A nanobody against a Flavihumibacter 3-hydroxyacyl-ACP dehydratase

The site on this 3-hydroxyacyl-ACP dehydratase from Flavihumibacter posed a problem of mixed chemistry, with greasy side chains alongside polar and charged ones. Covering nonpolar surface is generally favorable, but polar groups stripped of water need new partners, and a binder has to manage both at once.

Target sequence: MLINDFCTVQNLDNQPGSIKAALHWNSHHAIFEGHFPGQPVVPGVCMLQITKELMELCLARKIALRESGQMKFLQFIDPRITPDVDILISFSQEENGLYTTSATLQKEKVIFFRFTGVFSALQTDEGEI

Starting nanobody: DVQLQESGGGLVQAGGSLRLSCAASGSDGIFFAMGWWRQAPGKEREFVARIGRQGSPDLADSVKGRFTISIDSAENTLALQMNRLKPEDTAVYYCFARRFGRYWGQGTQVTVSS

Computed backbone of the complex, before any changes:
């Protein structure tokens, strides 16, 4: 789980169909040693994973990505230059347990990551959530 | 630092009822979820019930229709109403809470006699 390890979550506003927060990078995390030596960059896969993890926490349920529409990595995030970013997640619950979702990571007017897709709810068992 | 304290356990005859409570202290924050797990002697810990802020309660199949989970958000107090208790419900019941970390209570004994 990347939340509380790779980053921390601040200023969480958790409303029906809307999640807003600030992410603070752990700039000393081992991921940055491998990605990349001398120039730390938040991996794009971590941005999607954090989006999923934050949704799972707020829904109190495991989810899986079923469909991706837009997935754009628009600018690199160096945690030393941009130590915090805002995450904005909007979703609507469809029939059959699907969540039509859009998400951005941004700071002021700069957008780093833009995602649209569909998640499905999974059965949650022991040790999950 | 979060602390969870269970209460309401005890001895009850089969077919009877108990209400467990769990009080959270040491945090002003709201939990993403709270729930109950149980462990019988010599068995693995098992899920009983969970309630989140944005979702319906989730209950194990073995307790659906008999147990009801609820939360009083004003007091950060979790409750488990246990009806039509069976001897196989005998266990130590643990309160669980989820913020960014996971927190467990010390447990309360429930014993159902036949």
């Amino acid at each position: 789980m990347l939340i509380n390890d790779f980053c921390t979550v601040q200023n969480l506003d958790n409303q029906p169909g809307s999640i807003k927060a600030a992410l603070h990078w752990n700039s000393h995390h081992a991921i940055f040693e491998g990605h990349f030596p001398g120039q730390p960059v938040v991996p794009g896969v971590c941005m999607l994973q954090i989006t999923k993890e934050l949704m799972e926490l707020c829904l109190a349920r495991k989810i899986a990505l079923r469909e991706s529409g837009q997935m754009k990595f628009l600018q690199f995030i160096d945690p030393r230059i941009t130590p915090d970013v805002d995450i904005l997640i909007s979703f609507s619950q469809e029939e059959n347990g699907l969540y039509t979702t859009s998400a951005t990571l941004q700071k002021e007017k700069v957008i780093f990551f833009r995602f649209t897709g569909v998640f499905s709810a999974l059965q949650t068992d022991e040790g999950e959530i | 630092d979060v602390q969870l304290q269970e209460s309401g356990g005890g001895l009850v005859q089969a077919g009877g009822s108990l209400r467990l409570s769990c009080a959270a202290s040491g945090s002003d924050g709201i939990f993403f979820a709270m729930g109950w797990w149980r462990q019988a002697p010599g068995k693995e810990r098992e899920f009983v019930a969970r309630i989140g802020r944005q979702g319906s309660p989730d209950l194990a199949d073995s307790v659906k229709g008999r147990f009801t989970i609820s939360i009083d958000s004003a007091e950060n107090t979790l409750a488990l109403q246990m009806n039509r208790l069976k001897p196989e419900d005998t266990a130590v019941y643990y309160c669980f809470a989820r913020r960014f970390g996971r927190y467990w209570g010390q447990g309360t004994q429930v014993t159902v006699s036949s």

Every structure and outcome here was computed, and nothing was measured at the bench. Residues are numbered sequentially along each chain, without an antibody numbering scheme. The starting nanobody, which could not be placed on the target with confidence, served as the first lead, and each mutant was built on and compared with the current lead.

1. D28S in CDR1 and S56Y in CDR2 ranked worse and were dropped. One removed a negative charge and the other added an aromatic ring, but neither design had a reliable pose, so no contacts could explain the decline.

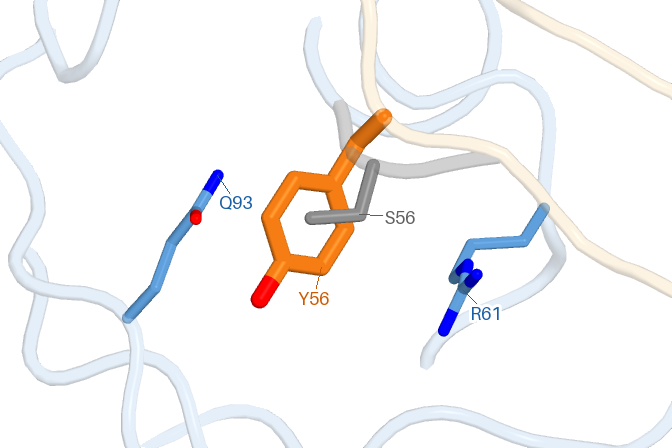
S56Y near target Arg61 and Gln93, with the old binder laid onto the new pose; in close-ups the old side chain is gray, the new one orange and target residues blue. In every panel, a dashed line is a polar contact in that particular model; some don't hold up in repeat predictions, and the text doesn't count them.

2. A33S in CDR1 with Q54W in CDR2 ranked better, and this mutant became the current lead. A credible pose emerged, with binder Trp54 lying against target Asn14, Gln15 and Pro16 and hydrogen bonding to Asn14. Binder Ser33 only grazed target Ala60. Tryptophan's broad ring and polar NH plausibly suited this partly polar patch, although the mutations were not tested separately.

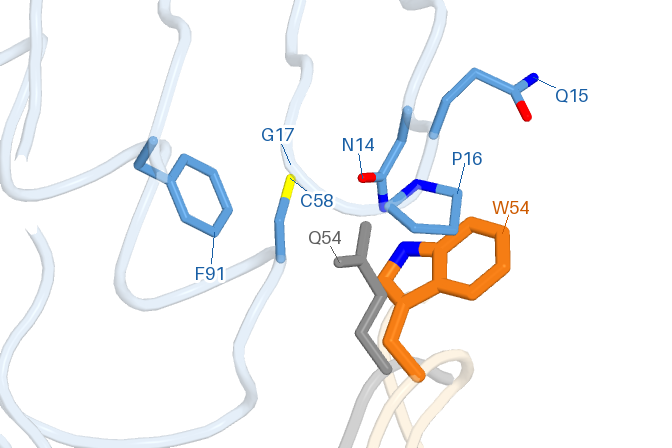
Q54W with target Asn14, Gln15 and Pro16.

3. With F32Y in CDR1 and R50S in CDR2, predicted binding was far weaker. Binder Phe32 had rested on target Leu12, Leu57 and Cys58, while Arg50 had brushed target Ala60, Glu126 and Ile129. The mutant had no dependable pose. A hydroxyl might have been costly on that nonpolar patch, but shortening Arg50 could also have been responsible.

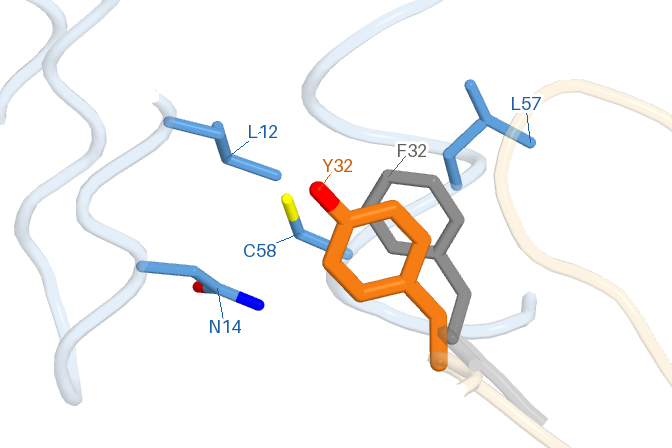
F32Y laid onto the earlier pose, beside target Leu12, Leu57 and Cys58.

4. R53N, alone in CDR2, ranked worse. Binder Arg53 had made only glancing contact with target Asn14, yet the shorter, neutral asparagine left the placement uncertain. So light a contact did not explain the loss.

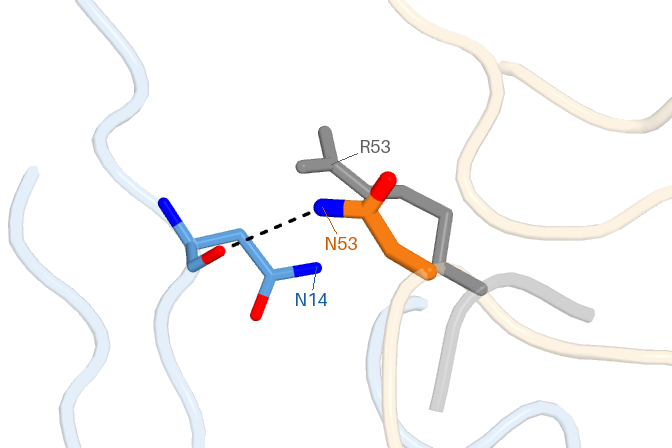
R53N beside target Asn14.

5. I30S in CDR1 and R102K in CDR3 strengthened predicted binding, and both were kept. Binder position 30 made no lasting contact before or after. Where Arg102 had just reached target Glu128, Lys102 packed against it and formed a salt bridge, perhaps because its smaller charged tip fitted better. Binder Trp37 also settled against Glu128, and Ser33 and Arg50 gained hydrogen bonds to the target backbone at Ile129 and Asp125, respectively. Neither mutation could be credited alone.

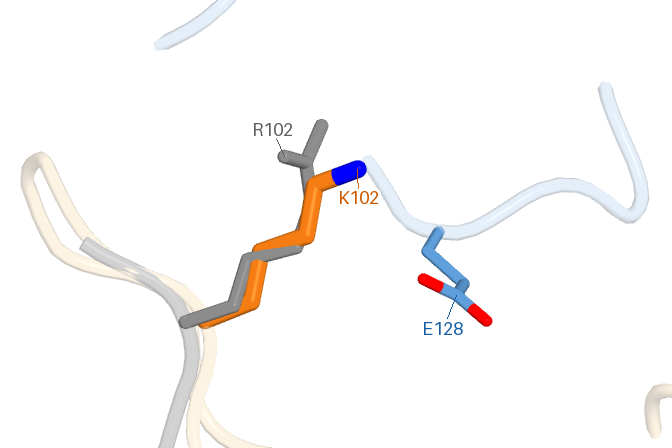
R102K beside target Glu128.

6. The CDR3 pair F96L and K102H ranked far worse. Binder Phe96 and Lys102 had both pressed against target Glu128, and the mutant could no longer be placed reliably. Leucine lacks the flat ring, and histidine is shorter than lysine and mostly uncharged, so either could have loosened the hold on that glutamate.

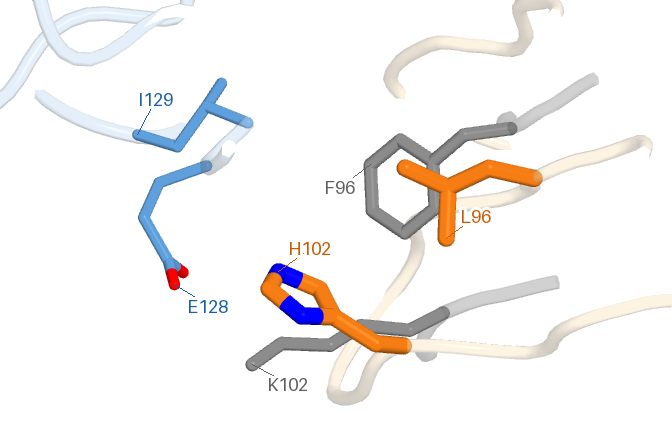
K102H and F96L with target Glu128 and Ile129.

7. Predicted binding fell sharply with F32G and S33N in CDR1 plus G52N in CDR2. Glycine removed the binder ring that had covered target Leu12, Leu57 and Cys58. Larger asparagines replaced Ser33, which had bonded to the backbone of target Ile129, and Gly52, which had skimmed target Ala60. No trustworthy pose remained, and lost packing and crowding were both possible causes.

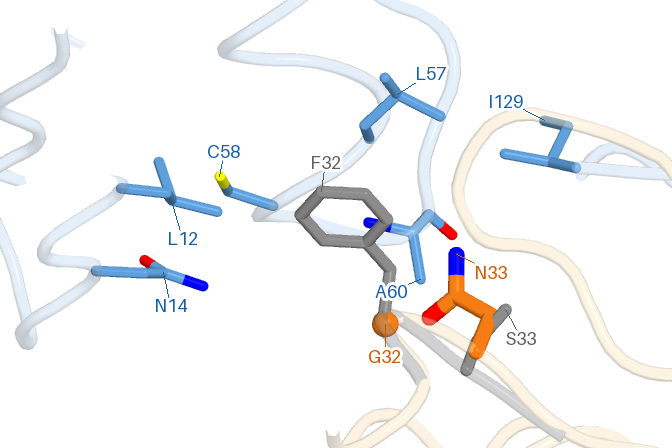
F32G and S33N laid onto the earlier pose, with target Leu12, Leu57, Cys58, Ala60 and Ile129.

8. R98I in CDR3 ranked far worse on its own. Binder Arg98 had packed against target Leu57 and Ile129 while hydrogen bonding to the backbone of Glu128. With isoleucine, the pose became uncertain. Nonpolar character alone was evidently insufficient, and the position probably needed arginine's reach, its polar tip or both.

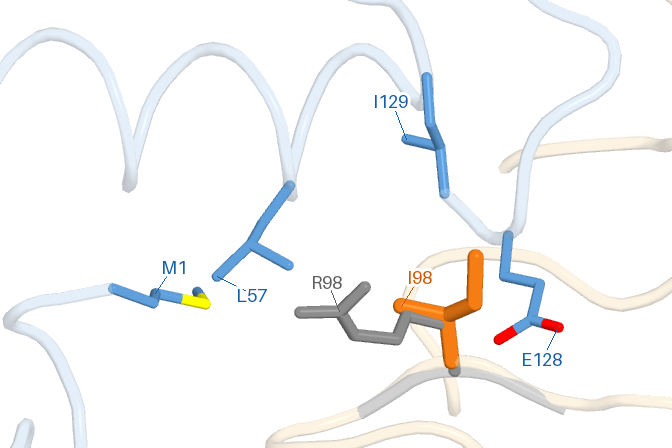
R98I laid onto the earlier pose, with target Leu57, Glu128 and Ile129.

9. S56Y in CDR2, joined by R99F and G101E in CDR3, ranked better and gave a new lead. The mutated sites explained little: binder position 56 still had no steady partner, while 99 and 101 still only grazed target Leu57 and Asn4, respectively. Elsewhere, binder Arg50 gained packing on target Ile129 and Phe100 on target Leu54, suggesting an indirect benefit. S56Y had also appeared in the lower-ranked first mutant, so its own contribution remained unclear.

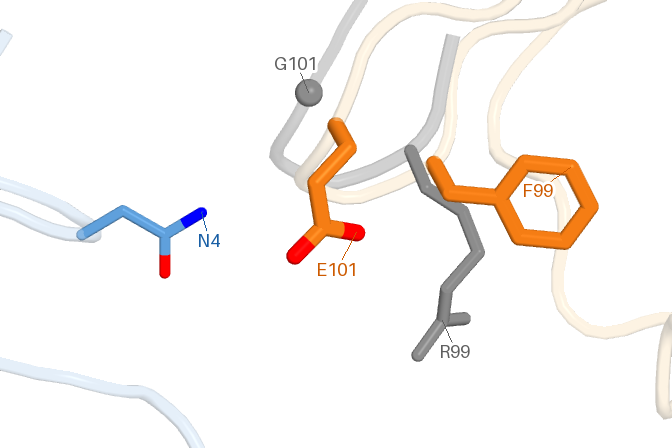
G101E and R99F, with target Asn4.

10. F32Y in CDR1 and F99Y in CDR3 made predicted binding much weaker. Each added a hydroxyl to a ring, and the well-defined pose disappeared. Binder Phe32 had been seated on target Leu12, Leu57 and Cys58, whereas Phe99 had scarcely met Leu57, making position 32 the likelier but unproven cause.

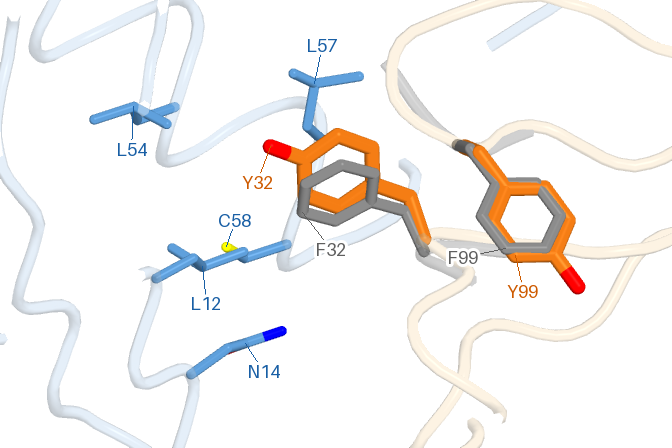
F32Y and F99Y laid onto the earlier pose, with target Leu12, Leu54, Leu57 and Cys58.

11. A mutant combining F32Y, R50Y and R98D, across all three CDRs, ranked far worse and had no reliable placement. Besides altering binder Phe32, it removed Arg50's hydrogen bonds to the target backbone at Asp125, Gly127 and Ile129, and Arg98's at Glu128. Both arginines had also packed on target Ile129. An aspartate may have been repelled by this acidic tail, though the effects could not be separated.

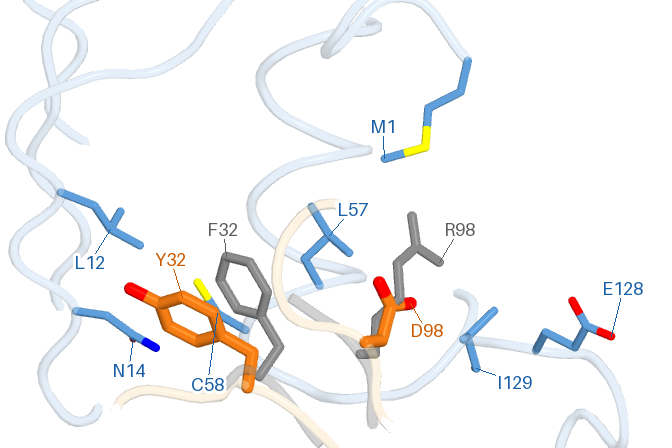
F32Y and R98D laid onto the earlier pose, with target Leu12, Leu57, Cys58, Glu128 and Ile129.

12. S33P in CDR1 with R50H in CDR2 also left predicted binding far weaker. Both original binder residues had hydrogen bonded to the backbone of the target's tail, and the mutant lacked a convincing pose. Proline cannot donate a hydrogen bond, and histidine probably could not span Asp125, Gly127 and Ile129 as arginine had.

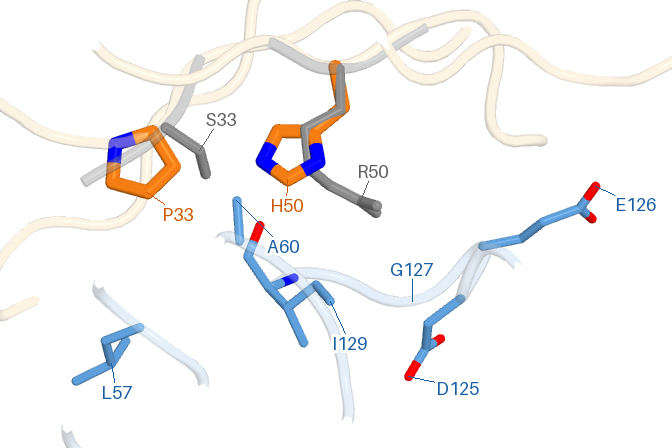
R50H and S33P laid onto the earlier pose, with target Asp125, Gly127 and Ile129.

13. The CDR2 mutations W54Q and D58A ranked worse. Binder Gln54 kept a hydrogen bond to target Asn14 and packing on Pro16, but no longer covered Asn14 and Gln15. Ala58 lost the aspartate's salt bridge to target Arg61 and its contact with Thr124. Binder Trp37 picked up target Glu126, but Arg50 lost its bonds to target Asp125 and Gly127, and Phe100 left target Leu54. The smaller side chains seemed to loosen the wider interface.

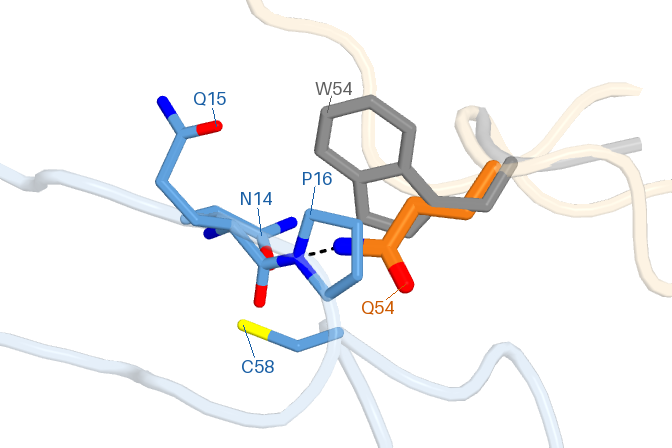
W54Q with target Asn14, Gln15 and Pro16.

14. G52A in CDR2 ranked better and was carried forward. Binder Gly52 had skimmed target Ala60, and alanine lightly touched Cys58 and Leu59 as well. Binder Arg50 gained packing on Ala60, and Trp54's hydrogen bond shifted to the backbone of target Asn14. Binder Lys102 took over from Arg98 in bonding to the backbone of target Glu128, while Ser33 lost its bond to target Ile129. The methyl may have filled a small gap or steadied the loop.

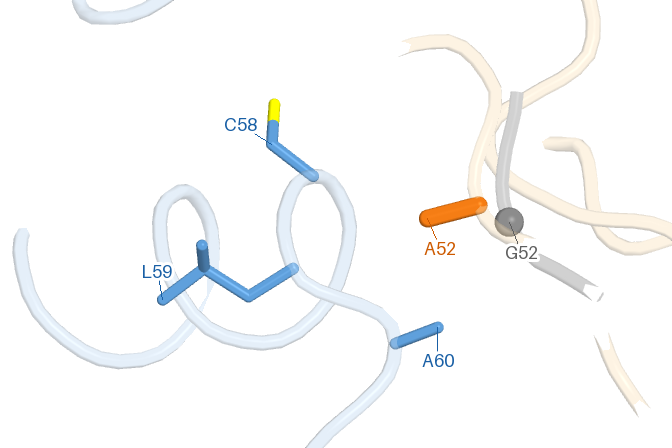
G52A beside target Cys58, Leu59 and Ala60.

15. G29D in CDR1, together with W54Q and D58A in CDR2, ranked far worse. Binder position 29 had no steady contact either way. Gln54 hydrogen bonded to target Asn14 and the Gln15 backbone but no longer packed on Gln15, and Ala58 again gave up target Arg61 and Thr124. Although binder Tyr56 met target Leu59, Arg50 lost its packing on target Ile129 and Phe100 on target Leu12 and Leu54. The new contacts apparently could not offset these losses.

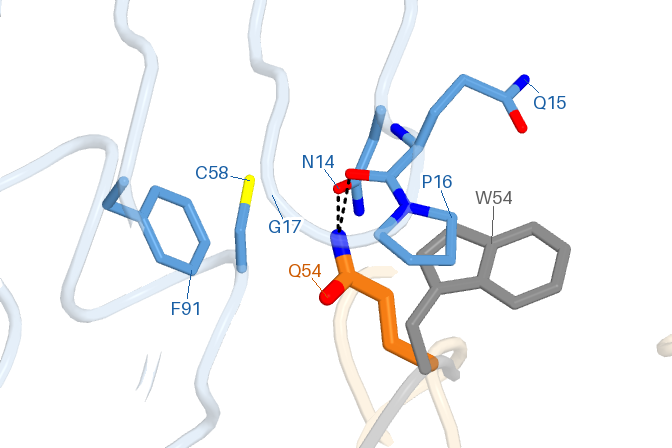
W54Q with target Asn14, Gln15, Pro16 and Gly17.

16. Predicted binding was far weaker with P57K in CDR2. Neither proline nor lysine held a steady contact with the target. Binder Tyr56 gained packing and a hydrogen bond with target Arg61, while Asp58 lost its salt bridge to that arginine. Binder Ser33 regained its bond to target Ile129, but Arg50 lost its packing there, and Lys102 lost its backbone bond to target Glu128. Proline's rigidity had probably helped position its neighbors.

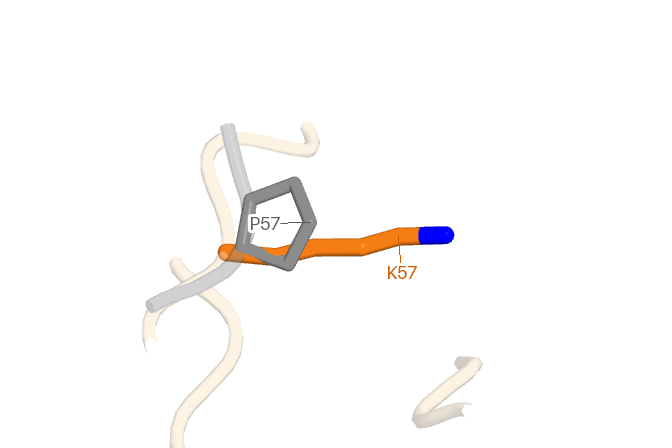
P57K, with no target residue close enough to be drawn.

The best design overall was mutant 14, carrying I30S, A33S, G52A, Q54W, S56Y, R99F, G101E and R102K. It ranked far better than the start, and its interface was predicted with confidence.

Final nanobody: DVQLQESGGGLVQAGGSLRLSCAASGSDGSFFSMGWWRQAPGKEREFVARIARWGYPDLADSVKGRFTISIDSAENTLALQMNRLKPEDTAVYYCFARFFEKYWGQGTQVTVSS

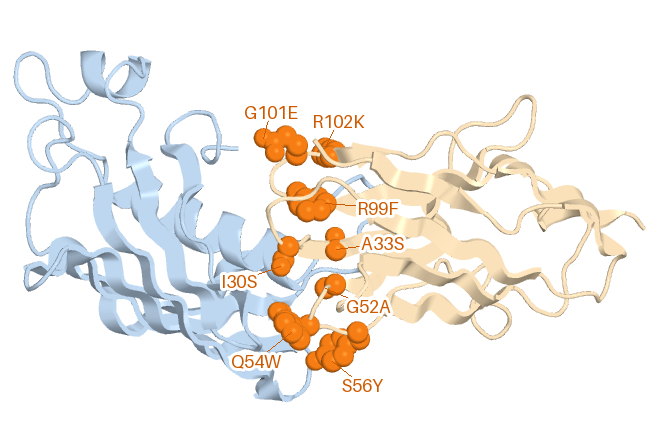
The whole final complex, with the target pale blue, the binder pale orange and side chains that differ from the start as orange spheres.

Against this target, the predictions favored nonpolar rings on the greasy surface: binder Phe32 on target Leu12, Leu57 and Cys58, and binder Phe100 on target Ile3, Val9, Leu12, Leu54 and Leu57. Nearby, they favored the broad binder Trp54 across target Asn14 to Pro16, and a small alanine at binder position 52.

For the target's acidic tail, they favored long, positive side chains. Binder Arg50 bonded to its backbone, Arg98 lay against target Ile129 and Leu57, and Lys102 and framework Arg45 formed salt bridges with target Glu128. Binder Trp37, Phe96 and Trp104 packed around that glutamate, and Phe47 covered target Thr124 and Glu126. Acidic binder residues had partners elsewhere, Asp58 in target Arg61 and Glu101 in target Asn4.

The clearest changes to avoid, each tested alone, were R98I, P57K and R53N, even though the last two involved little or no direct contact. The predictions also disfavored every mutant that replaced binder Phe32, Arg50, Trp54, Asp58, Phe96 or Lys102, although those changes always came with others.